# Fitting a minibinder to Trafficking protein particle complex subunit 6B

A phenylalanine, far along the chain from the rest of the site, joins a largely helical patch of hydrophobic and charged residues on Trafficking protein particle complex subunit 6B. This patch is the target of a 64-residue minibinder.

Target sequence: MAEVDSAFDFLHNEIVNYTHRERQGKFIENDAVQTLDRMGFNVGQRLVERFTKDSPRFKDELDIMKFVCKDFWTALFKKQIDNLRTNHQGVYVLQDNQFRLLTQISNGKQYTESAPKYLAFSCGMIRGGLANLGISCSVTADILPLPACRFQIVIQKT

Starting binder: MISEAFLNFVIELAKKLNPKEREEKLEKIKEKLESEKLSEEEKRELRKELEEILEELFVFIALN

Here is the predicted structure of the unmutated complex.
Amino acid sequence: MAEVDSAFDFLHNEIVNYTHRERQGKFIENDAVQTLDRMGFNVGQRLVERFTKDSPRFKDELDIMKFVCKDFWTALFKKQIDNLRTNHQGVYVLQDNQFRLLTQISNGKQYTESAPKYLAFSCGMIRGGLANLGISCSVTADILPLPACRFQIVIQKT
Amino acid sequence: MISEAFLNFVIELAKKLNPKEREEKLEKIKEKLESEKLSEEEKRELRKELEEILEELFVFIALN
Repeated sequence: MAEVDSAFDFLHNEIVNYTHRERQGKFIENDAVQTLDRMGFNVGQRLVERFTKDSPRFKDELDIMKFVCKDFWTALFKKQIDNLRTNHQGVYVLQDNQFRLLTQISNGKQYTESAPKYLAFSCGMIRGGLANLGISCSVTADILPLPACRFQIVIQKT
Repeated sequence: MISEAFLNFVIELAKKLNPKEREEKLEKIKEKLESEKLSEEEKRELRKELEEILEELFVFIALN
């Protein structure tokens, strides 16, 4: 049990601290969140590239979202998304009731003020993974009663 | 700025996860940060290089 690999969680916590310490008091709380989102984007994009060395044959947009909820999420967080909902008009909501990256902040005192800080990297990873699959989107997140969270994906059509 | 404590953590993680090339790149970044005053542009380039290595470490961890 001591060999449960939490290297991802520790590295994530360290980059959150690194980006916020690096940029405190500048232009610039925005800059730390944007950096985390960009780094997440690059990670998600590369991860999906590795899953799908050729162009994958997803049937449709929902099939891609199911891939995100299952295979992609399992690679990153060792579990699947607990609930996927859609309005069938380009909005998808993914809920994780035991989100691993929130368990280290489960004291509950400042989580509402801290949602961008702790979820920006994950939002980026979703956005980057979907971009690799040809889907341009925006991703926002809400912290629910800890350690639950919810990601909203809004697909951007031209 | 990039703290020595943070960089040492990343180096030790890279050693455990092996890609050796990334460990060597991190050690070079550490040497540059310790040895000389750097322009702001040089610091920015080192930060970008570190971030790319971190991104690759995340991917490696997720796949293994």

Every structure and binding effect here comes from computation, not measurement. Each step mutates the baseline, the best binder so far, and its mutations carry forward only if the step improves on it.

## The hydrophobic pocket and its rim

Binder F58 sits among target F8, L11, H12, I15, V43 and F121. Can I order F58M without worrying about losing binding? Yes, binding is predicted to hold steady, and the baseline stays. Methionine reaches the same residues, probably because it is hydrophobic and flexible enough to follow the pocket's shape.

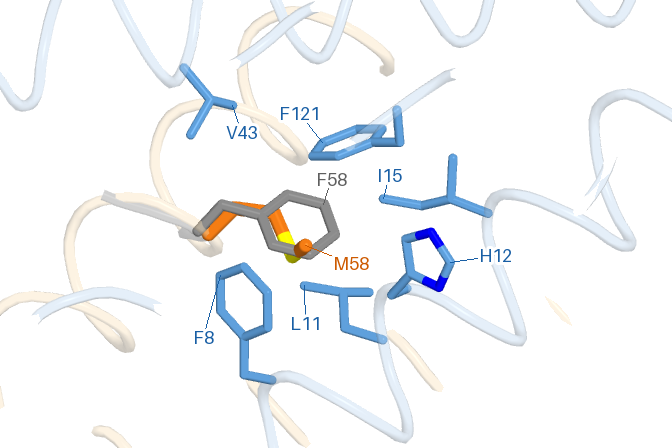
F58M, with the old side chain in gray, the new one in orange, and target F8, L11, H12, I15, V43 and F121 in blue. Only one of the repeated predictions is pictured each time, with dashes for its possible hydrogen bonds; a bond that most other predictions lack is treated as absent in the text.

Binder E56 forms a salt bridge with target R46. Does E56Q reduce affinity? No, predicted affinity stays about where it is. The neutral glutamine only grazes R46, which suggests that this charge pair contributes little.

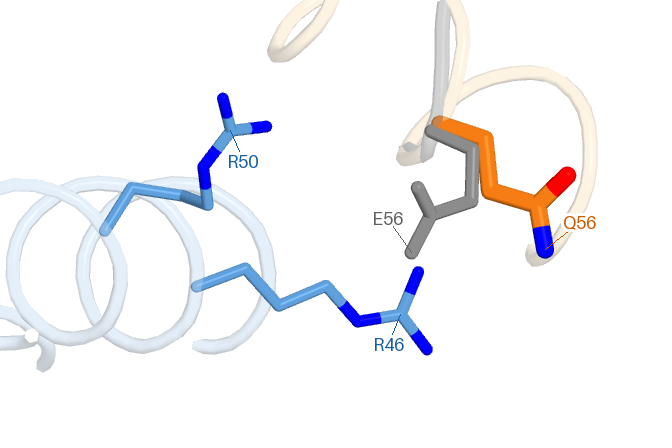
E56Q beside target R46 and R50.

## The loops and helix ends

Binder P19 lies in a loop, with no lasting target contact. What happens to binding in the P19A variant? It is predicted to go up, and P19A enters the baseline. Alanine makes no lasting contact either, but binder K16 gains packing and a salt bridge with target E3, while binder L54 leaves target I15. Removing proline's backbone constraint may let the binder settle differently, though contacts at the mutated position explain nothing.

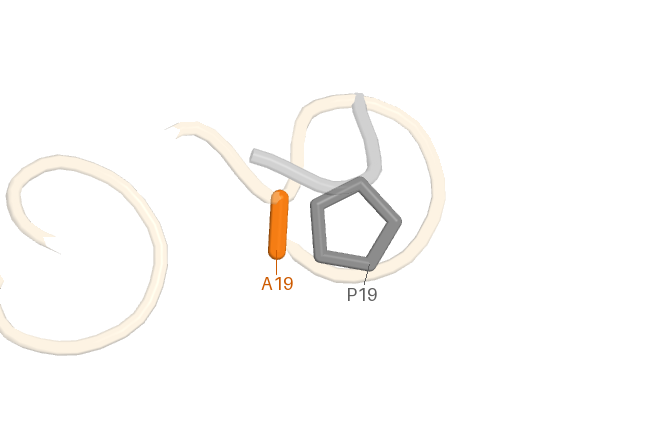
P19A, with no target residue near enough to show.

Binder A62, near the end of helix 3, rests against target L47. Is A62L an improvement or a regression? Neither; its modelled binding is on par with the baseline. Leucine adds target F8 and L76, while binder E56 loses its bridge to target R46. The extra packing may be offset by the cost of fitting a longer side chain.

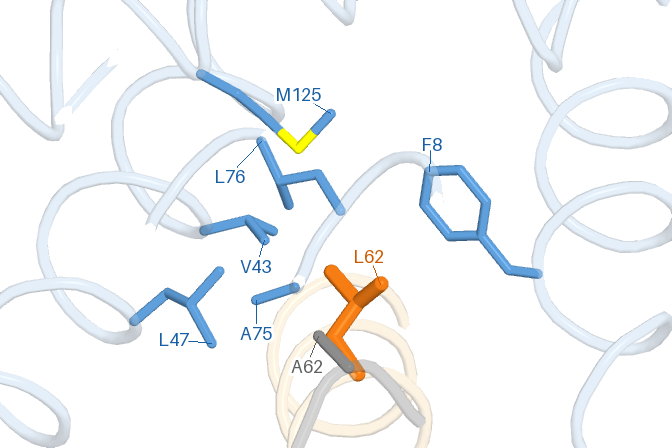
A62L among target F8, V43, L47, A75, L76 and M125.

Binder S3, in the opening loop, just brushes target R21. Can I order S3D without losing binding? Yes, binding is expected to hold level. Aspartate forms a salt bridge with R21, but a charge pair between loops may gain little over contact with water.

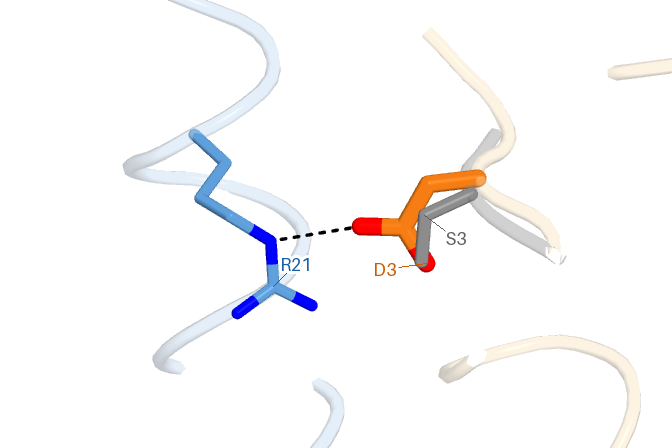
S3D beside target R21.

## Along helices 1 and 3

Binder V10, in helix 1, lightly touches target L11. Does V10Y reduce affinity? Yes, predicted affinity falls sharply, so valine stays. Tyrosine lies against target L11 and E14, but binder F9 loses both of them and binder L13 loses L11. The large ring appears to crowd its neighbors off the target.

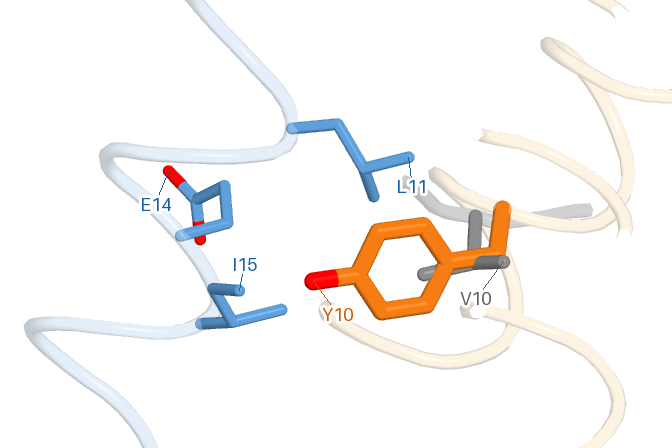
V10Y with target L11, E14 and I15.

Binder S3 still skims target R21, and binder A62 meets target L47. What happens to binding in the S3Y/A62F variant? The prediction is that it stays put. Tyrosine lies against target R21 and E22, and phenylalanine reaches target F8, L47 and L76. Binder V59 also picks up L47, while binder E56 loses its salt bridge. As with A62L, a wider set of contacts brings no evident gain.

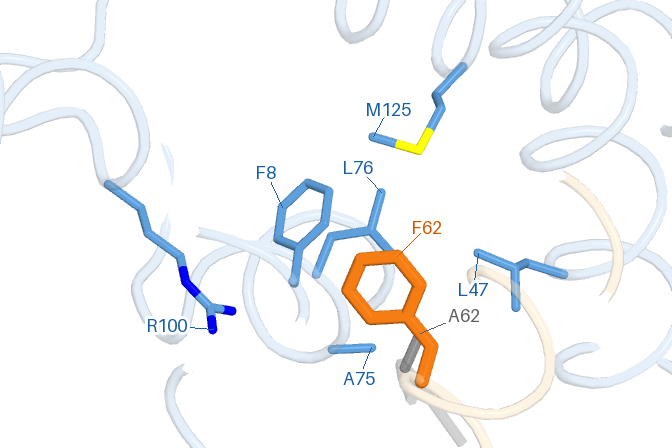
A62F among target F8, L47, A75, L76, R100 and M125.

Binder R47 leans on target Y18, and binder F58 fills the pocket at target F121. Is R47Q/F58Y an improvement or a regression? A large regression in predicted binding, and the pair is dropped. Glutamine keeps the Y18 contact and adds a hydrogen bond, while tyrosine keeps the pocket's residues. Binder L54 regains target I15, and binder K16 loses target E3. Burying a hydroxyl could be costly, but this step cannot separate the two mutations.

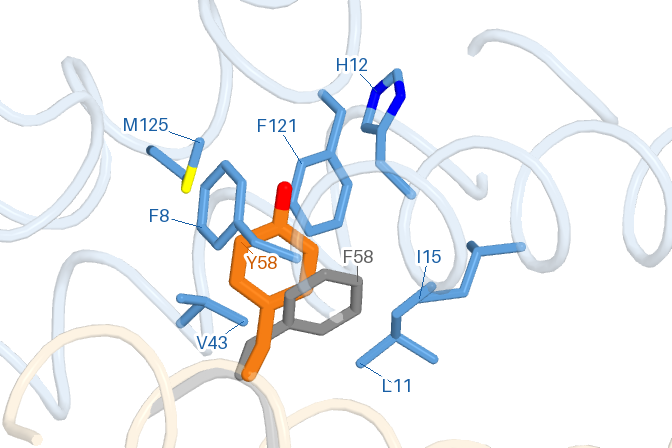
F58Y amid target residues including F8, H12, F121 and M125.

Can I order R47A, trimming the binder arginine that leans on target Y18, without losing binding? Yes, computed binding holds steady. Alanine has no stable target contact, so the arginine seems dispensable, although it stays in the baseline.

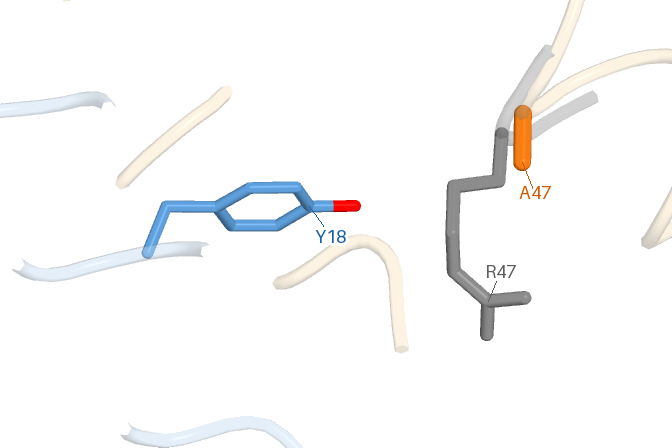
R47A near target Y18.

Binder A62 still rests only on target L47. Does A62V reduce affinity? No, it raises predicted affinity and joins the baseline. Valine touches target F8, L47 and A75, and binder L13 gains target A7, although binder K16 and E56 lose their salt bridges. Since leucine brings no gain, nor does phenylalanine alongside S3Y, a compact, branched side chain probably fits this recess best.

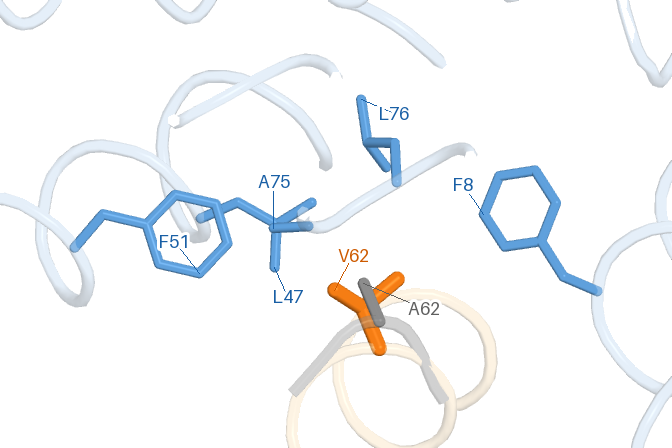
A62V among target F8, L47, F51, A75 and L76.

Binder F58 remains enclosed by target F8, L11, H12, I15, V43 and F121. What happens to binding with F58Y alone? It is predicted to go down, so phenylalanine stays. Tyrosine trades target I15 for M125. Binder L50 and E51 gain packing against target Y18 and binder V62 reaches target L76, while binder L13 loses target A7. The likely cost is moving a hydroxyl from water into a mostly nonpolar pocket, which may also account for part of the R47Q/F58Y result.

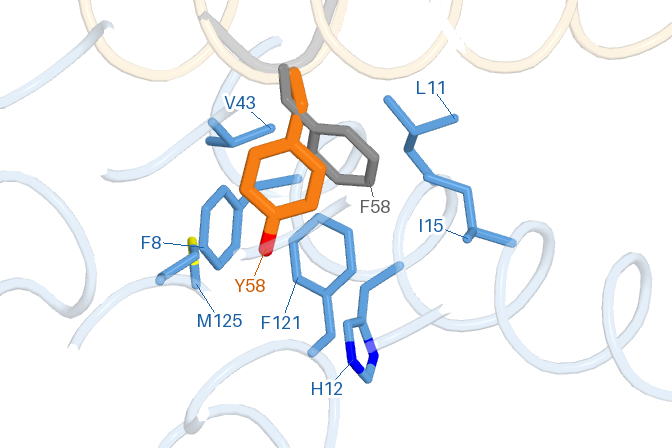
F58Y with nearby target residues including I15, V43, F121 and M125.

## The face against the target's first helix

Binder M1 grazes target Y18 and E22, while binder F9 lies across target F10, L11 and E14. Is M1S/F9R an improvement or a regression? An improvement in predicted binding, and both mutations enter the baseline. Serine only brushes E22. Arginine keeps F10 and E14 and forms a salt bridge with E14, despite the like charge of target R21 nearby. Binder L13 gains target F10, and binder L50 gains target Y18. Arginine's mix of packing and charge pairing is a plausible reason, but neither mutation is tested alone.

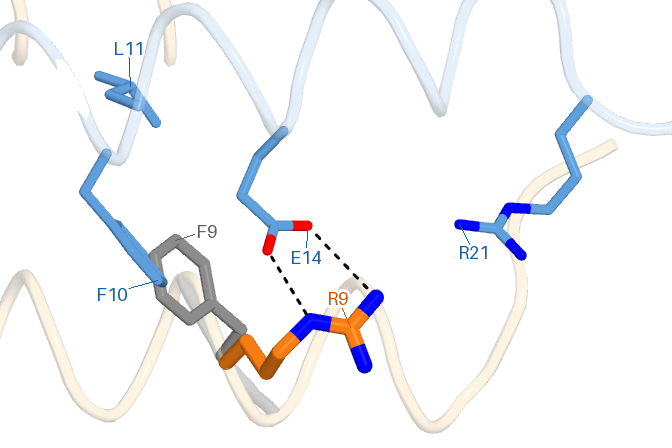
F9R with target F10, L11, E14 and R21.

Binder R9 now engages target F10 and E14, and binder I61 covers target A7 and F8. Can I order R9G/I61E without worrying about losing binding? No, predicted binding drops steeply, and the pair is discarded. Glycine scarcely reaches F10, and glutamate sits against A7 and F8. Target I15 loses binder F58 and gains binder L54. The lost salt bridge, a glycine loosening helix 1 and a charge on a nonpolar surface could all contribute.

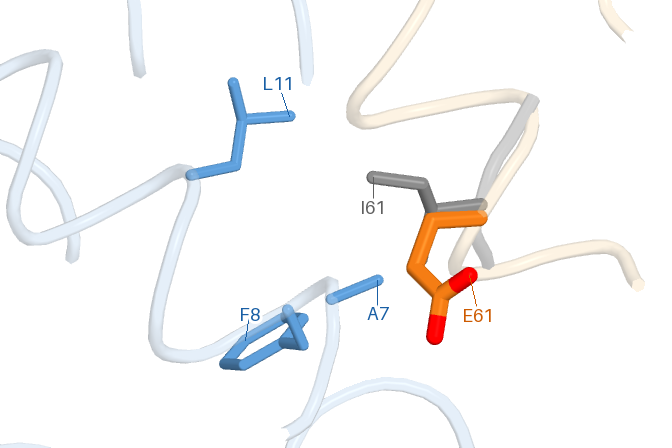
I61E beside target A7, F8 and L11.

## The pocket and the surrounding helices

Binder E27, in helix 2, has no persistent target contact, while binder F58 occupies the pocket. Does E27K/F58M reduce affinity? No, modelled affinity is essentially unchanged. Lysine likewise makes no lasting contact. Methionine gives up target I15, but binder L54 takes it over and binder I61 gains target L11, which may compensate.

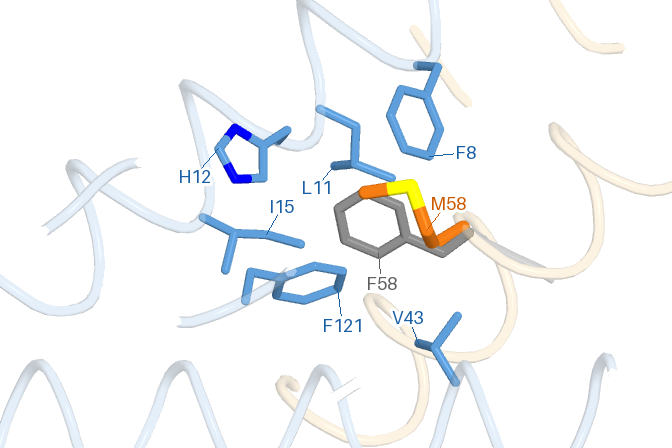
F58M among target F8, L11, H12, I15, V43 and F121.

Next to the pocket-filling F58, binder V59 touches target V43, R46 and L47. What happens to binding in the F58M/V59I variant? It is expected to stay put. Isoleucine keeps valine's partners, and methionine comes with the same shifts at target I15 and L11. Both mutations seem to preserve the hydrophobic fit.

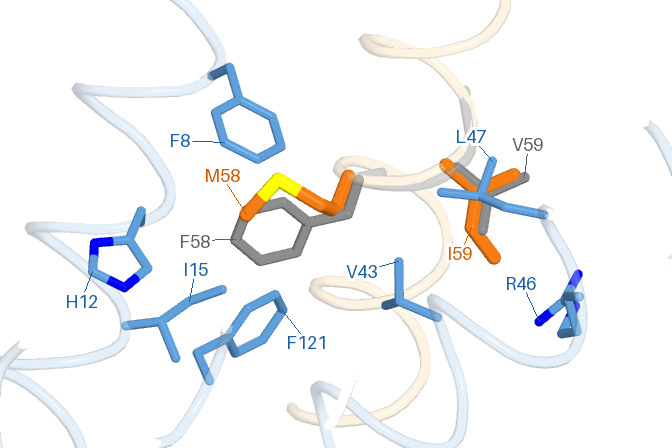
F58M/V59I with target residues including F8, V43, R46, L47 and F121.

Binder L50 rests on target Y18, two helical turns from F58 in its pocket. Is L50T/F58M an improvement or a regression? Neither; predicted binding is on par. Threonine lets go of Y18, and the pocket contacts shift as in the previous step. The leucine's contact therefore looks inessential.

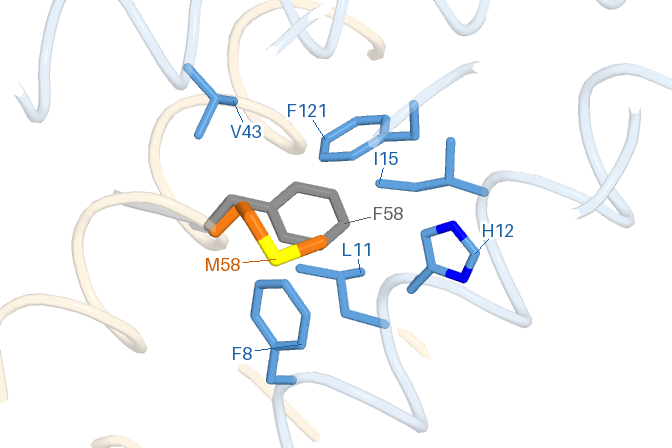
F58M and its target neighbors, including L11, I15 and F121.

Can I order V59I alone, changing the binder valine against target V43, R46 and L47, without losing binding? Yes, binding is predicted to hold. Isoleucine meets the same residues, so its extra carbon apparently fits without adding much.

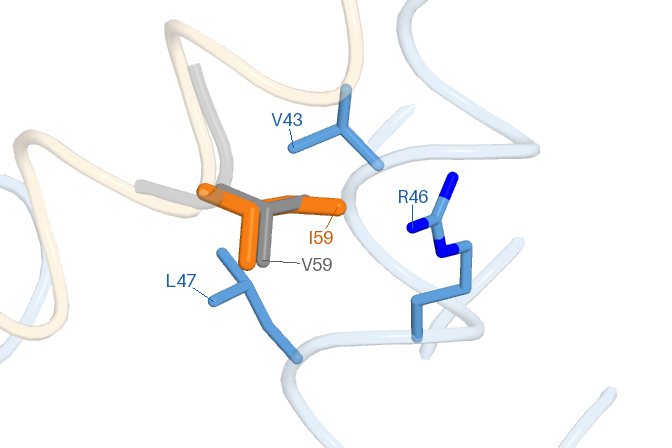
V59I against target V43, R46 and L47.

Binder F58 still touches target F8, L11, H12, I15, V43 and F121. Does F58M alone reduce this baseline's affinity? No, computed affinity is about the same, and phenylalanine is kept. Again target I15 passes to binder L54, and binder I61 gains target L11. The pocket seems to accept nonpolar bulk without needing a ring.

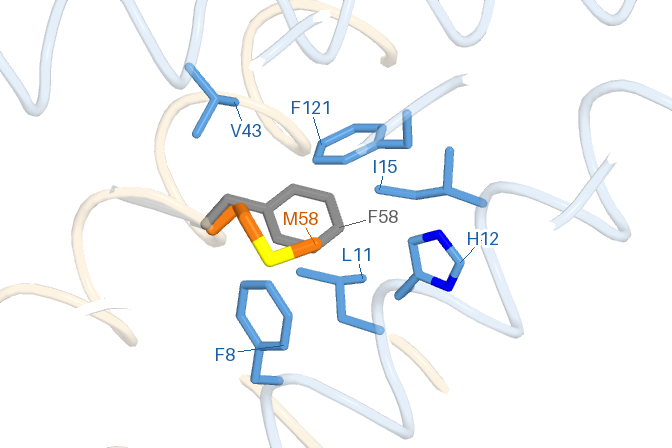
F58M surrounded by target F8, L11, H12, I15, V43 and F121.

## The whole interface

The best design carries M1S/F9R/P19A/A62V. It is predicted to bind far better than the start, and its interface is modelled with confidence.

Final binder: SISEAFLNRVIELAKKLNAKEREEKLEKIKEKLESEKLSEEEKRELRKELEEILEELFVFIVLN

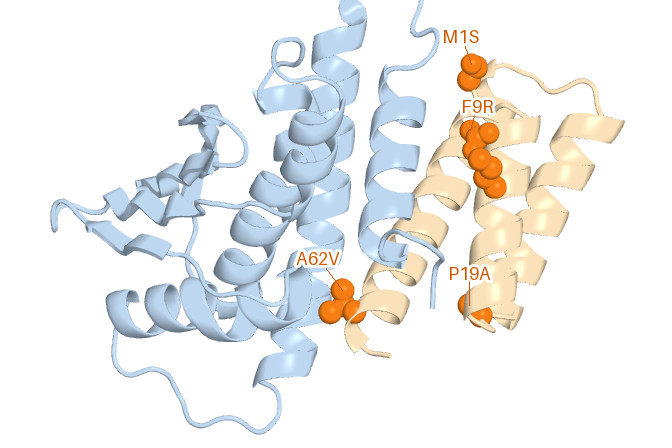
The final complex, with the target in pale blue, the binder in pale orange and side chains that differ from the start as orange spheres.

The predictions favor a hydrophobic face on binder helix 3: phenylalanine or methionine at 58 in the pocket at target F121, valine or isoleucine at 59, and compact valine at 62 against target F8, L47 and A75. Binder L54, I61 and L63 extend that face. Binder E51 pairs with target Y18 and R38, and binder E55 with target N42, though no step tests these polar contacts.

On binder helix 1, F6 and L13 supply packing, and the predictions favor arginine at 9 opposite target E14, together with serine at 1. They also prefer alanine to proline at loop position 19. Binder positions 3, 27, 47, 50 and 56 each tolerate a change without predicted benefit. The choices to avoid are tyrosine at binder position 58 or 10, and glycine at 9 combined with glutamate at 61.